Scientist: A tyrosine sits beside a phenylalanine on a largely hydrophobic, helical surface of our target, an RNA polymerase sigma factor 70 region 4 type 2 domain-containing protein from Actinomycetota.

The target sequence is: MSRGGPVAGFDEVLGELLDAAAPRLATYGYLLTGSQHAGEDLVQDAIVKVFVRRRRIPNVRAAEGYVRAAMRTLHIDAMRREGLWRRAMPGQVATTAGDDPADAVAAQDAMGRALVTLSPQERVAVVLRYFDDLTVPAVAAAMGLADGTVKRYLSNALDKLAAVIGNEDFDVERIAVIERGE

The starting minibinder, 74 residues long, is: MNKIFYYVAQFLYFVVMEKMLDDLLDSDDDNDDEVKKLKKFLKKFFKKLEKLVKDDDELKKESYEFYDYFSKKL

A model of the two together, with the target as the first chain:
Amino acid sequence: MSRGGPVAGFDEVLGELLDAAAPRLATYGYLLTGSQHAGEDLVQDAIVKVFVRRRRIPNVRAAEGYVRAAMRTLHIDAMRREGLWRRAMPGQVATTAGDDPADAVAAQDAMGRALVTLSPQERVAVVLRYFDDLTVPAVAAAMGLADGTVKRYLSNALDKLAAVIGNEDFDVERIAVIERGE
Amino acid sequence: MNKIFYYVAQFLYFVVMEKMLDDLLDSDDDNDDEVKKLKKFLKKFFKKLEKLVKDDDELKKESYEFYDYFSKKL
């Protein structure tokens, strides 16, 4: 029997989202922000916005999409509002809570190194283009950039990722050593 | 187990494979050698994903979907 009438899926959809999709949302937040902690905060903020604003969410897949859309809007707006694009903060030494969670990700150095090589704007462009499957014009609109600028960010990002992750010398030698050390 | 690490790896491998596949499909010469190289990368990435899957049935299914997606295009 259905529980909860017109909003009868609301708690159920949220529960399924947290159970089945939370790792993918956390991944999305990590990819956007470069920080596991900041990404988790972004997921939480986005979930609140989506589930407070909407009366109906038809299923978990739609909920995940709405949350991702909220996450990118919140992230881009926050970066613009905080002025992080304009200059570095003088005298700031960031010792954040992210140091501890980075140990689990650092066990796979190639992935972490690949992400660190991307600028914040390159990272957002790649995520929107390939995780969200947005067109270049749609990515440009979301980022407030010209299409050509987005194309340049994507090209640079793909070259950087291919160099770190797809590099035959790096991957082949690392894999061979690991397999023999077993 | 960290599902986030699996999804980060899968995403990055997907992006790299898409770029390599697009480069291959724009070339119309000597497809067999380039296809063989791309199949080698796909197998390497799939093998790495398998180590991250462990006993998770959902991730196992997603890793096969990743492999199958690119295998059909090669």

How do they meet?

Colleague: The binder's first helix lays mostly nonpolar side chains along the target, from target Pro23 at one end to Asp159 at the other. Its second helix reaches target Ile165 and Gly166. All structures and outcomes here are computed, and none is confirmed by experiment.

Scientist: If we make Phe11Trp, Leu12Val and Lys48Trp in the binder, do we lose predicted affinity?

Colleague: Yes, predicted affinity falls sharply. On the first helix, Phe11 rests against target Leu31, Val126, Tyr130 and Phe131, and Leu12 against target Met111, Leu115, Leu161 and Ile165. Lys48, on the second, only grazes target Asp171. The variant cannot be placed reliably, perhaps because enlarging one side chain and shortening its neighbor spoils the fit.

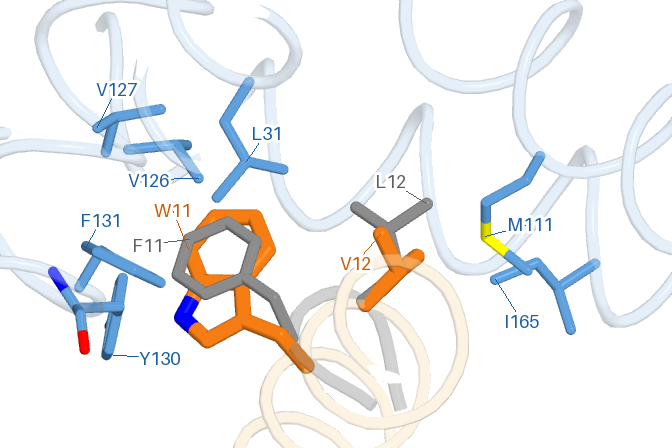
Phe11Trp and Leu12Val near target Leu31, Met111 and Tyr130, with old side chains gray, new ones orange and target residues blue. The close-ups each come from a single predicted structure, whose polar contacts are dashed; some don't hold up in repeat predictions, and the text doesn't count them.

Scientist: Do Met1Ser and Leu24Phe make this a better or a worse binder?

Colleague: A better binder, by prediction, and both carry forward. Neither binder position, 1 in a loop or 24 in the first helix, touches the target consistently before or after, so the contacts do not explain the gain.

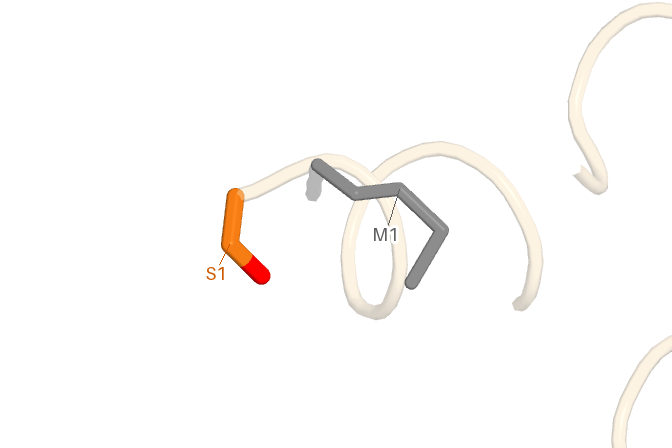
Met1Ser, with the old binder laid onto the new pose and no target residue close enough to draw.

Scientist: Is the variant with Phe5Gln, Val8Thr and Phe41Leu predicted to bind more strongly?

Colleague: No, it is predicted to be far weaker than the best design so far. Val8 normally lies against target Tyr30 and Leu31, while Phe5 brushes target Asp109 and Met111, and Phe41 brushes target Gly166. No dependable complex emerges for the variant. Adding polar groups beside a greasy surface may be costly, though no substitution is tested alone.

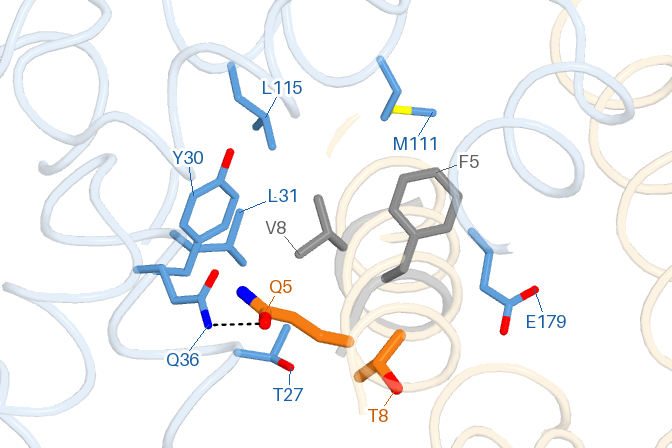
Phe5Gln and Val8Thr near target Tyr30, Leu31 and Met111.

Scientist: Explain whether Tyr13Leu, Val15Ile and Lys51Leu together gain or lose modelled affinity.

Colleague: They lose a great deal of modelled affinity. Tyr13 leans on target Ile165, which leucine scarcely reaches. Ile15 keeps valine's contacts with target Tyr130 and Leu158 and adds Leu161, while binder position 51 stays off the interface. Thinner packing at 13 or crowding at 15 could be responsible.

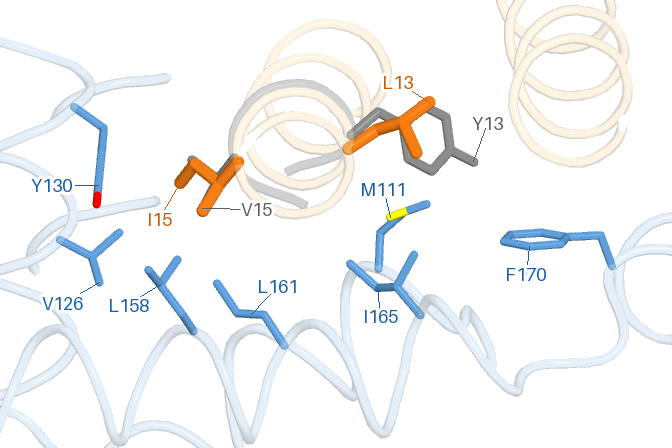
Val15Ile and Tyr13Leu near target Tyr130, Leu158, Leu161 and Ile165.

Scientist: True or false: Phe11Tyr with Tyr13Leu would cost some predicted binding.

Colleague: True, the predicted loss is large, and the binder's placement becomes uncertain. Tyrosine brings a hydroxyl to the hydrophobic pocket around target Val126 and Phe131, where it may lack a partner. But Tyr13Leu, which removes the ring against target Ile165, also features in the previous loss.

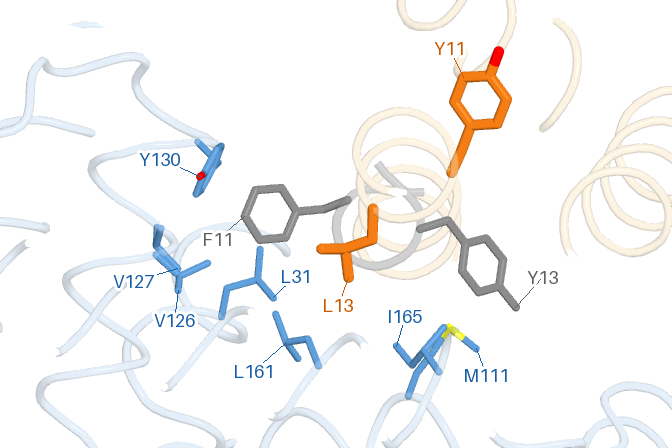
Tyr13Leu and Phe11Tyr laid onto the earlier design's pose, near target Val126, Tyr130 and Ile165.

Scientist: If we make Lys3Phe and Lys48Tyr, does computed affinity drop?

Colleague: Yes, computed affinity drops steeply. Binder position 3 still meets target Pro23. Where Lys48 skims target Phe170, Tyr48 hydrogen-bonds to target Asp109 and contacts Met111 and Val172. Binder Lys40 gains a salt bridge to target Glu168, and binder Phe41 replaces Phe45 against target Ile165. These contacts look favorable and leave the loss unexplained.

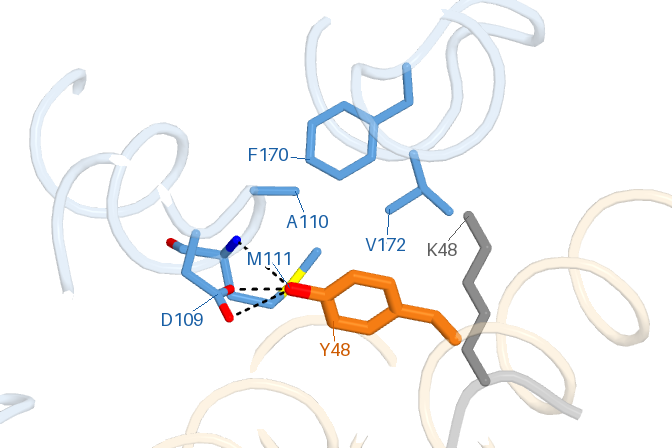
Lys48Tyr near target Asp109, Met111, Phe170 and Val172.

Scientist: Do Phe11Ile, Phe41Ala and Lys54Glu give a stronger predicted binder?

Colleague: No, a much weaker one is predicted, with no trustworthy arrangement on the target. Isoleucine is hydrophobic but probably cannot fill the space of a flat ring beside target Tyr130 and Phe131. Of the other binder residues replaced, Phe41 only skims target Gly166, and Lys54, in a loop, has no regular partner.

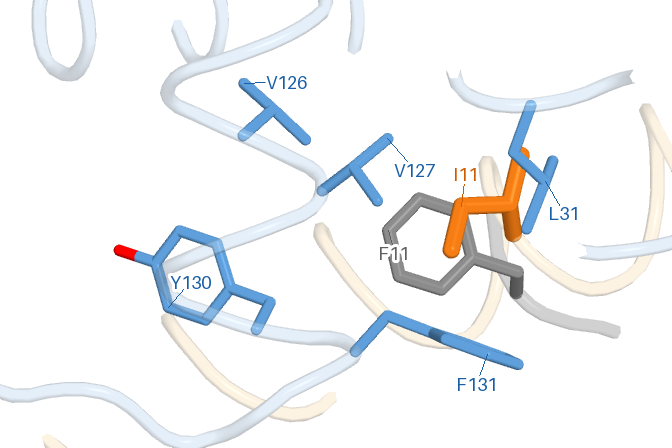
Phe11Ile near target Leu31, Val126, Tyr130 and Phe131.

Scientist: Does Phe11Leu with Val16Gly gain or lose expected affinity?

Colleague: It loses expected affinity heavily, and no clear binding position remains. Leucine takes the aromatic ring out of the same pocket. Glycine removes the side chain that covers target Leu161, Ala162 and Ile165, and tends to loosen helices. Either could account for the result.

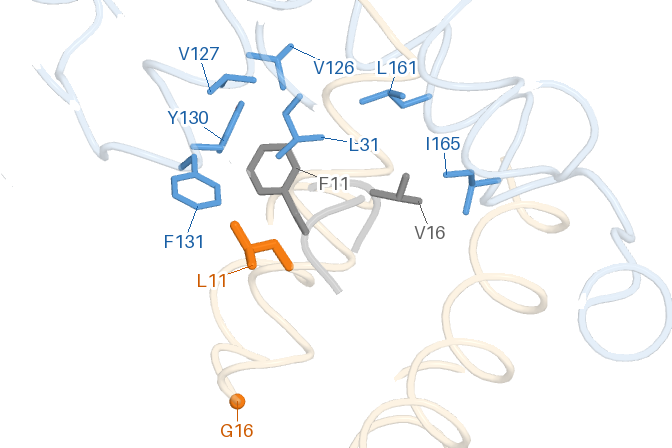
Phe11Leu and Val16Gly laid onto the earlier design's pose, near target Tyr130, Phe131, Leu161 and Ile165.

Scientist: True or false: Lys3Val, Ala9Tyr and Phe11Tyr would reduce modelled binding.

Colleague: True, modelled binding falls a long way, and the new contacts cannot be read reliably. Beforehand, Lys3 touches target Pro23 and Ala9 sits against target Met111. Tyrosine may be too bulky at 9, and the hydroxyl at 11 is again a suspect.

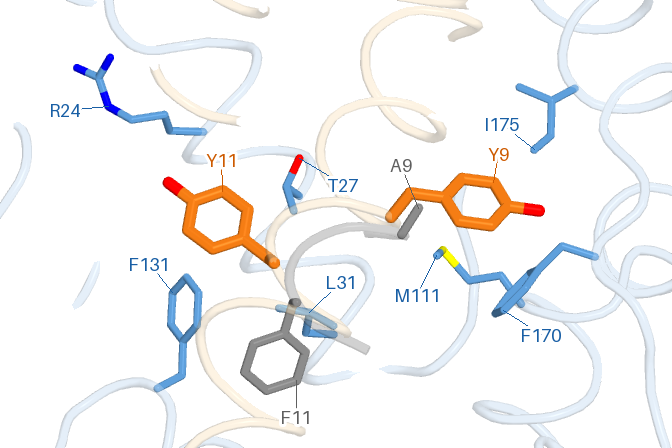
Phe11Tyr and Ala9Tyr near target Leu31, Met111 and Phe131.

Scientist: If we make Phe11Trp, Val16Tyr and Lys48Tyr, do we lose predicted affinity?

Colleague: Yes, predicted affinity falls greatly, without a settled pose. Lys48 is marginal to the interface, but Phe11 and Val16 already sit against target Tyr130 and Leu161 respectively. Larger side chains there plausibly hold the helix away from the target.

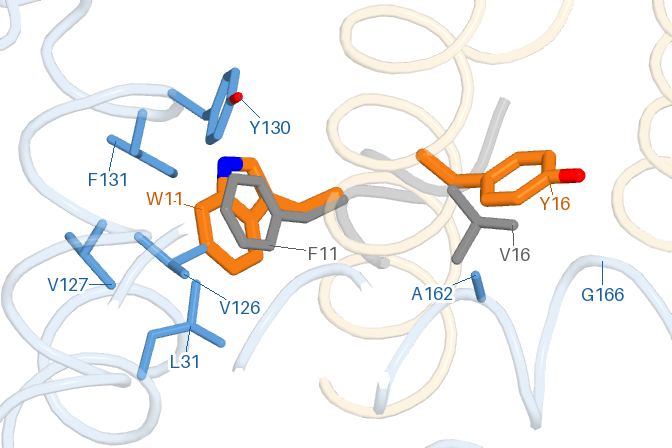
Phe11Trp and Val16Tyr near target Tyr130, Phe131 and Ala162.

Scientist: Would you assess Leu12Val, Lys19Arg and Lys51Glu as giving a better or a worse binder?

Colleague: A worse binder, as modelled. Val12 keeps target Met111 and Leu115 but trades Leu161 for Ile165. Arg19 keeps target Leu158, losing lysine's contact with Ala162 and its packing and salt bridge with Asp159. Binder Val16 also loses target Ala162, and position 51 stays uninvolved. Conserving a charge need not conserve its interactions.

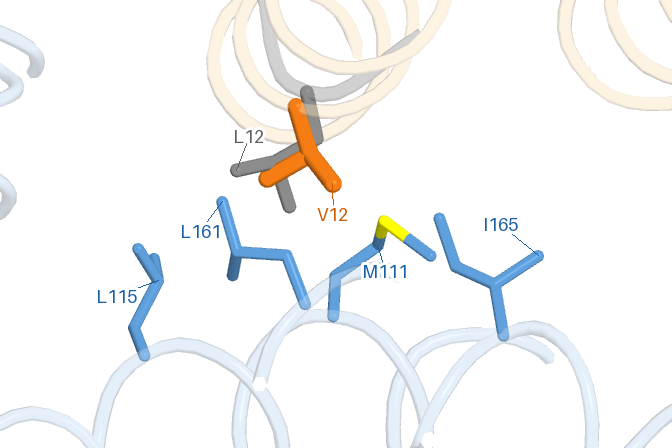
Leu12Val near target Met111, Leu115, Leu161 and Ile165.

Scientist: Is the variant with Ala9Gly, Val15Pro and Phe45Leu expected to be stronger?

Colleague: No, it is expected to be far weaker, and it finds no convincing seat. The original residues meet target Met111, the Tyr130 and Leu158 pair, and Ile165, respectively. Proline lacks the backbone hydrogen a helix needs and glycine adds flexibility, so the first helix may be disrupted.

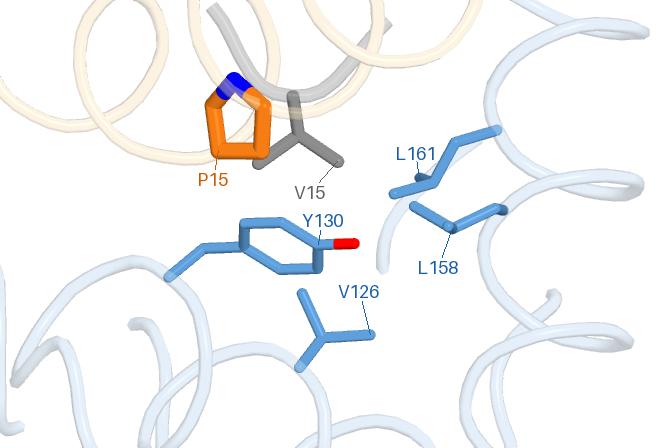
Val15Pro laid onto the earlier design's pose, near target Val126, Tyr130, Leu158 and Leu161.

Scientist: Explain whether Ile4Val, Lys19Tyr and Phe41Leu gain or lose predicted affinity against the best design so far.

Colleague: They gain predicted affinity, and all three carry forward. Tyr19 keeps lysine's packing against target Leu158, Asp159 and Ala162, exchanging the Asp159 salt bridge for a hydrogen bond. Val4 retains target Ala26, and Leu41 settles onto target Gly166, which phenylalanine only brushes. A ring tipped with a hydroxyl may suit the mixed surface facing position 19, but this trial cannot apportion credit.

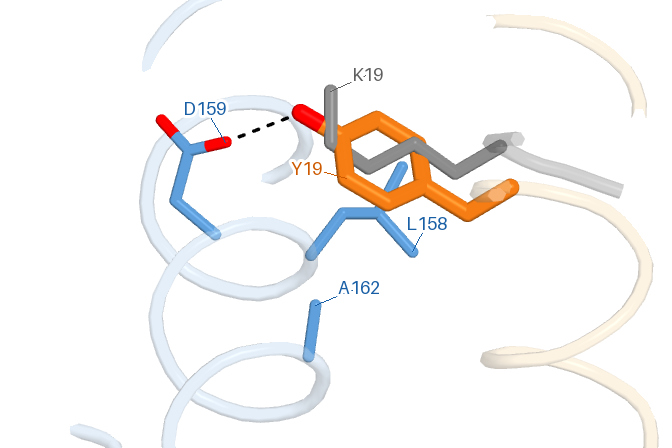
Lys19Tyr near target Leu158, Asp159 and Ala162.

Scientist: True or false: Phe11Glu with Val16His would cost computed binding.

Colleague: True, much computed binding is lost, and the complex is left undefined. Glutamate aims a charge at target Leu31, Val126, Tyr130 and Phe131, and histidine aims a polar ring at target Leu161, Ala162 and Ile165. Stripping water from either group is probably poorly repaid there.

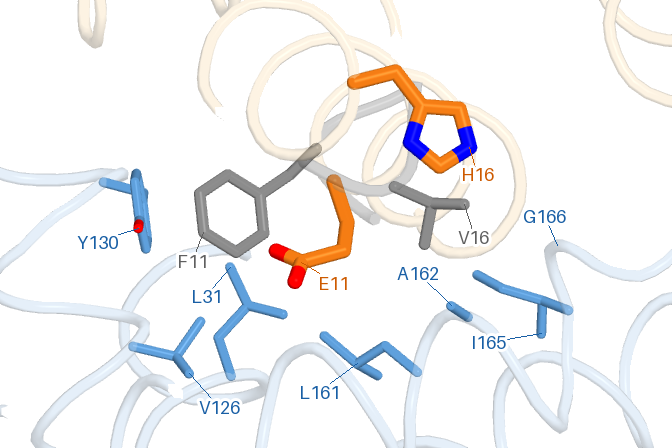
Phe11Glu and Val16His laid onto the earlier design's pose, near target Val126, Tyr130, Leu161 and Ile165.

Scientist: If we make Lys40Leu and Phe45Leu, do we lose modelled affinity?

Colleague: No, modelled affinity stays about the same, and neither substitution is adopted. Leu45 meets target Ile165 as phenylalanine does, suggesting that a ring is optional there. Leu40 reaches target Ile175 where lysine has no lasting contact, without a net benefit.

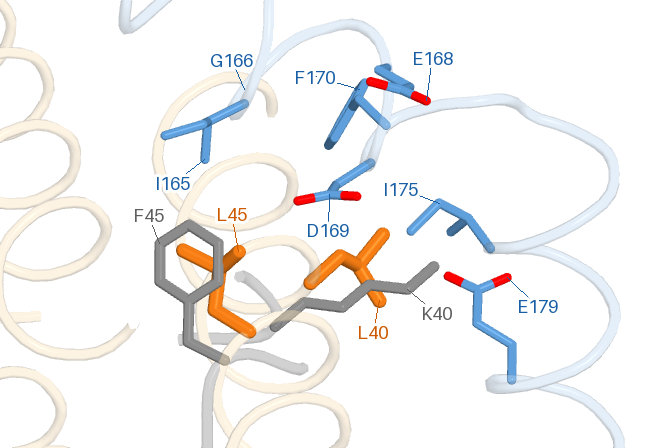
Phe45Leu and Lys40Leu near target Ile165 and Ile175.

Scientist: Do Val4Phe and Val8Gln make a better or a worse binder?

Colleague: A far worse binder, by prediction. Phe4 extends beyond target Ala26 to Thr27, Tyr30 and Gln36, whereas Gln8 keeps target Tyr30 but loses Leu31 and Met111. The binder shifts: its Tyr7 gains target Arg24, while its Leu12, Tyr19 and Leu41 lose packing against target Leu161, Asp159 and Gly166, respectively. Bulk at 4 or polarity at 8 may displace the helix.

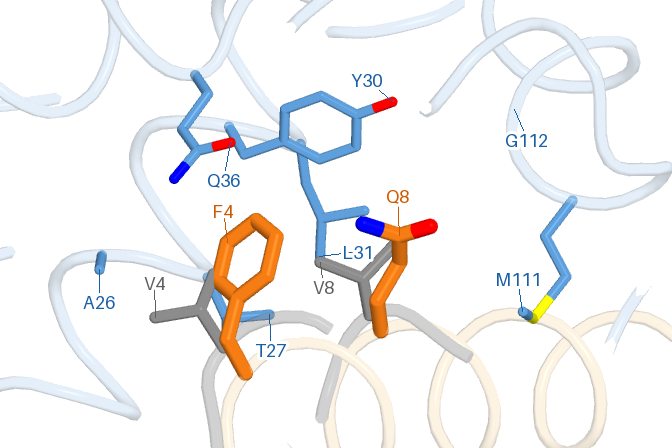
Val4Phe and Val8Gln near target Ala26, Tyr30, Leu31 and Met111.

Scientist: Is the variant with Tyr13Phe, Lys40Ile and Lys48Gln a stronger predicted binder?

Colleague: No, it is predicted to be much weaker. Phe13 still meets target Ile165, and position 40 stays clear of the target. Gln48 newly grazes target Ala106, Ala107 and Asp171. Binder Leu12 gains target Leu31, and binder Lys44 forms a salt bridge with target Asp169. However, binder Tyr19 and Phe45 lose packing against target Asp159 and Ile165, respectively. That may matter, but the contacts point to no single substitution.

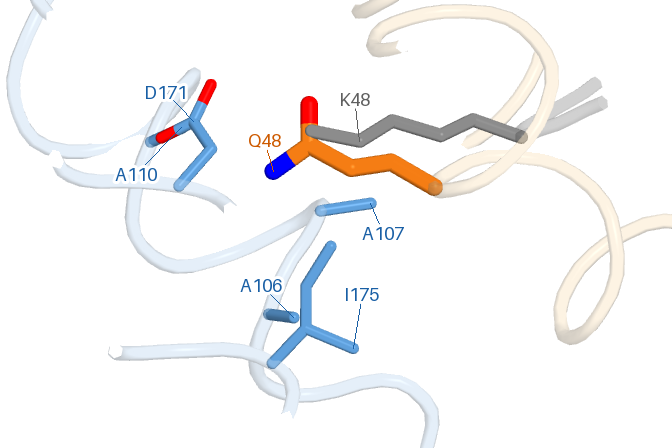
Lys48Gln near target Ala106, Ala107 and Asp171.

Scientist: Which design is best overall?

Colleague: The one carrying Met1Ser, Ile4Val, Lys19Tyr, Leu24Phe and Phe41Leu. It is predicted to bind far better than the starting design, with a confidently modelled interface.

Its sequence is: SNKVFYYVAQFLYFVVMEYMLDDFLDSDDDNDDEVKKLKKLLKKFFKKLEKLVKDDDELKKESYEFYDYFSKKL

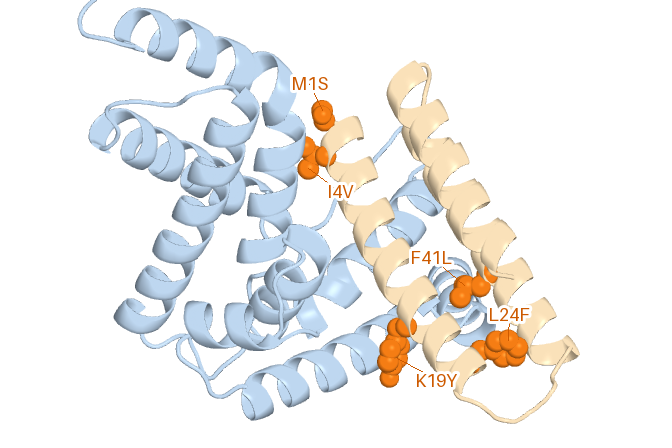
The whole final complex, with the target pale blue, the binder pale orange and side chains that differ from the start as orange spheres.

Scientist: What does this target want from a binder?

Colleague: The predictions favor an unbroken helix with a closely fitted hydrophobic face. Phe11 occupies the pocket of target Leu31, Val126, Tyr130 and Phe131, and every variant replacing it fares far worse, although always alongside other substitutions. Around it, the favored pattern is leucine at 12, compact valines at 8, 15 and 16, alanine at 9, and Tyr13 against target Ile165.

At the edges, they favor a combination of a small aliphatic residue at 4, a tyrosine at 19 that both packs and hydrogen-bonds with target Asp159, and leucine at 41. Binder position 45 appears to accept phenylalanine or leucine.

They argue against polar or charged groups in the middle of that face, oversized rings in place of its small residues, and glycine or proline within the helix. Extra contacts alone are a poor guide, since several variants add them and still lose predicted affinity.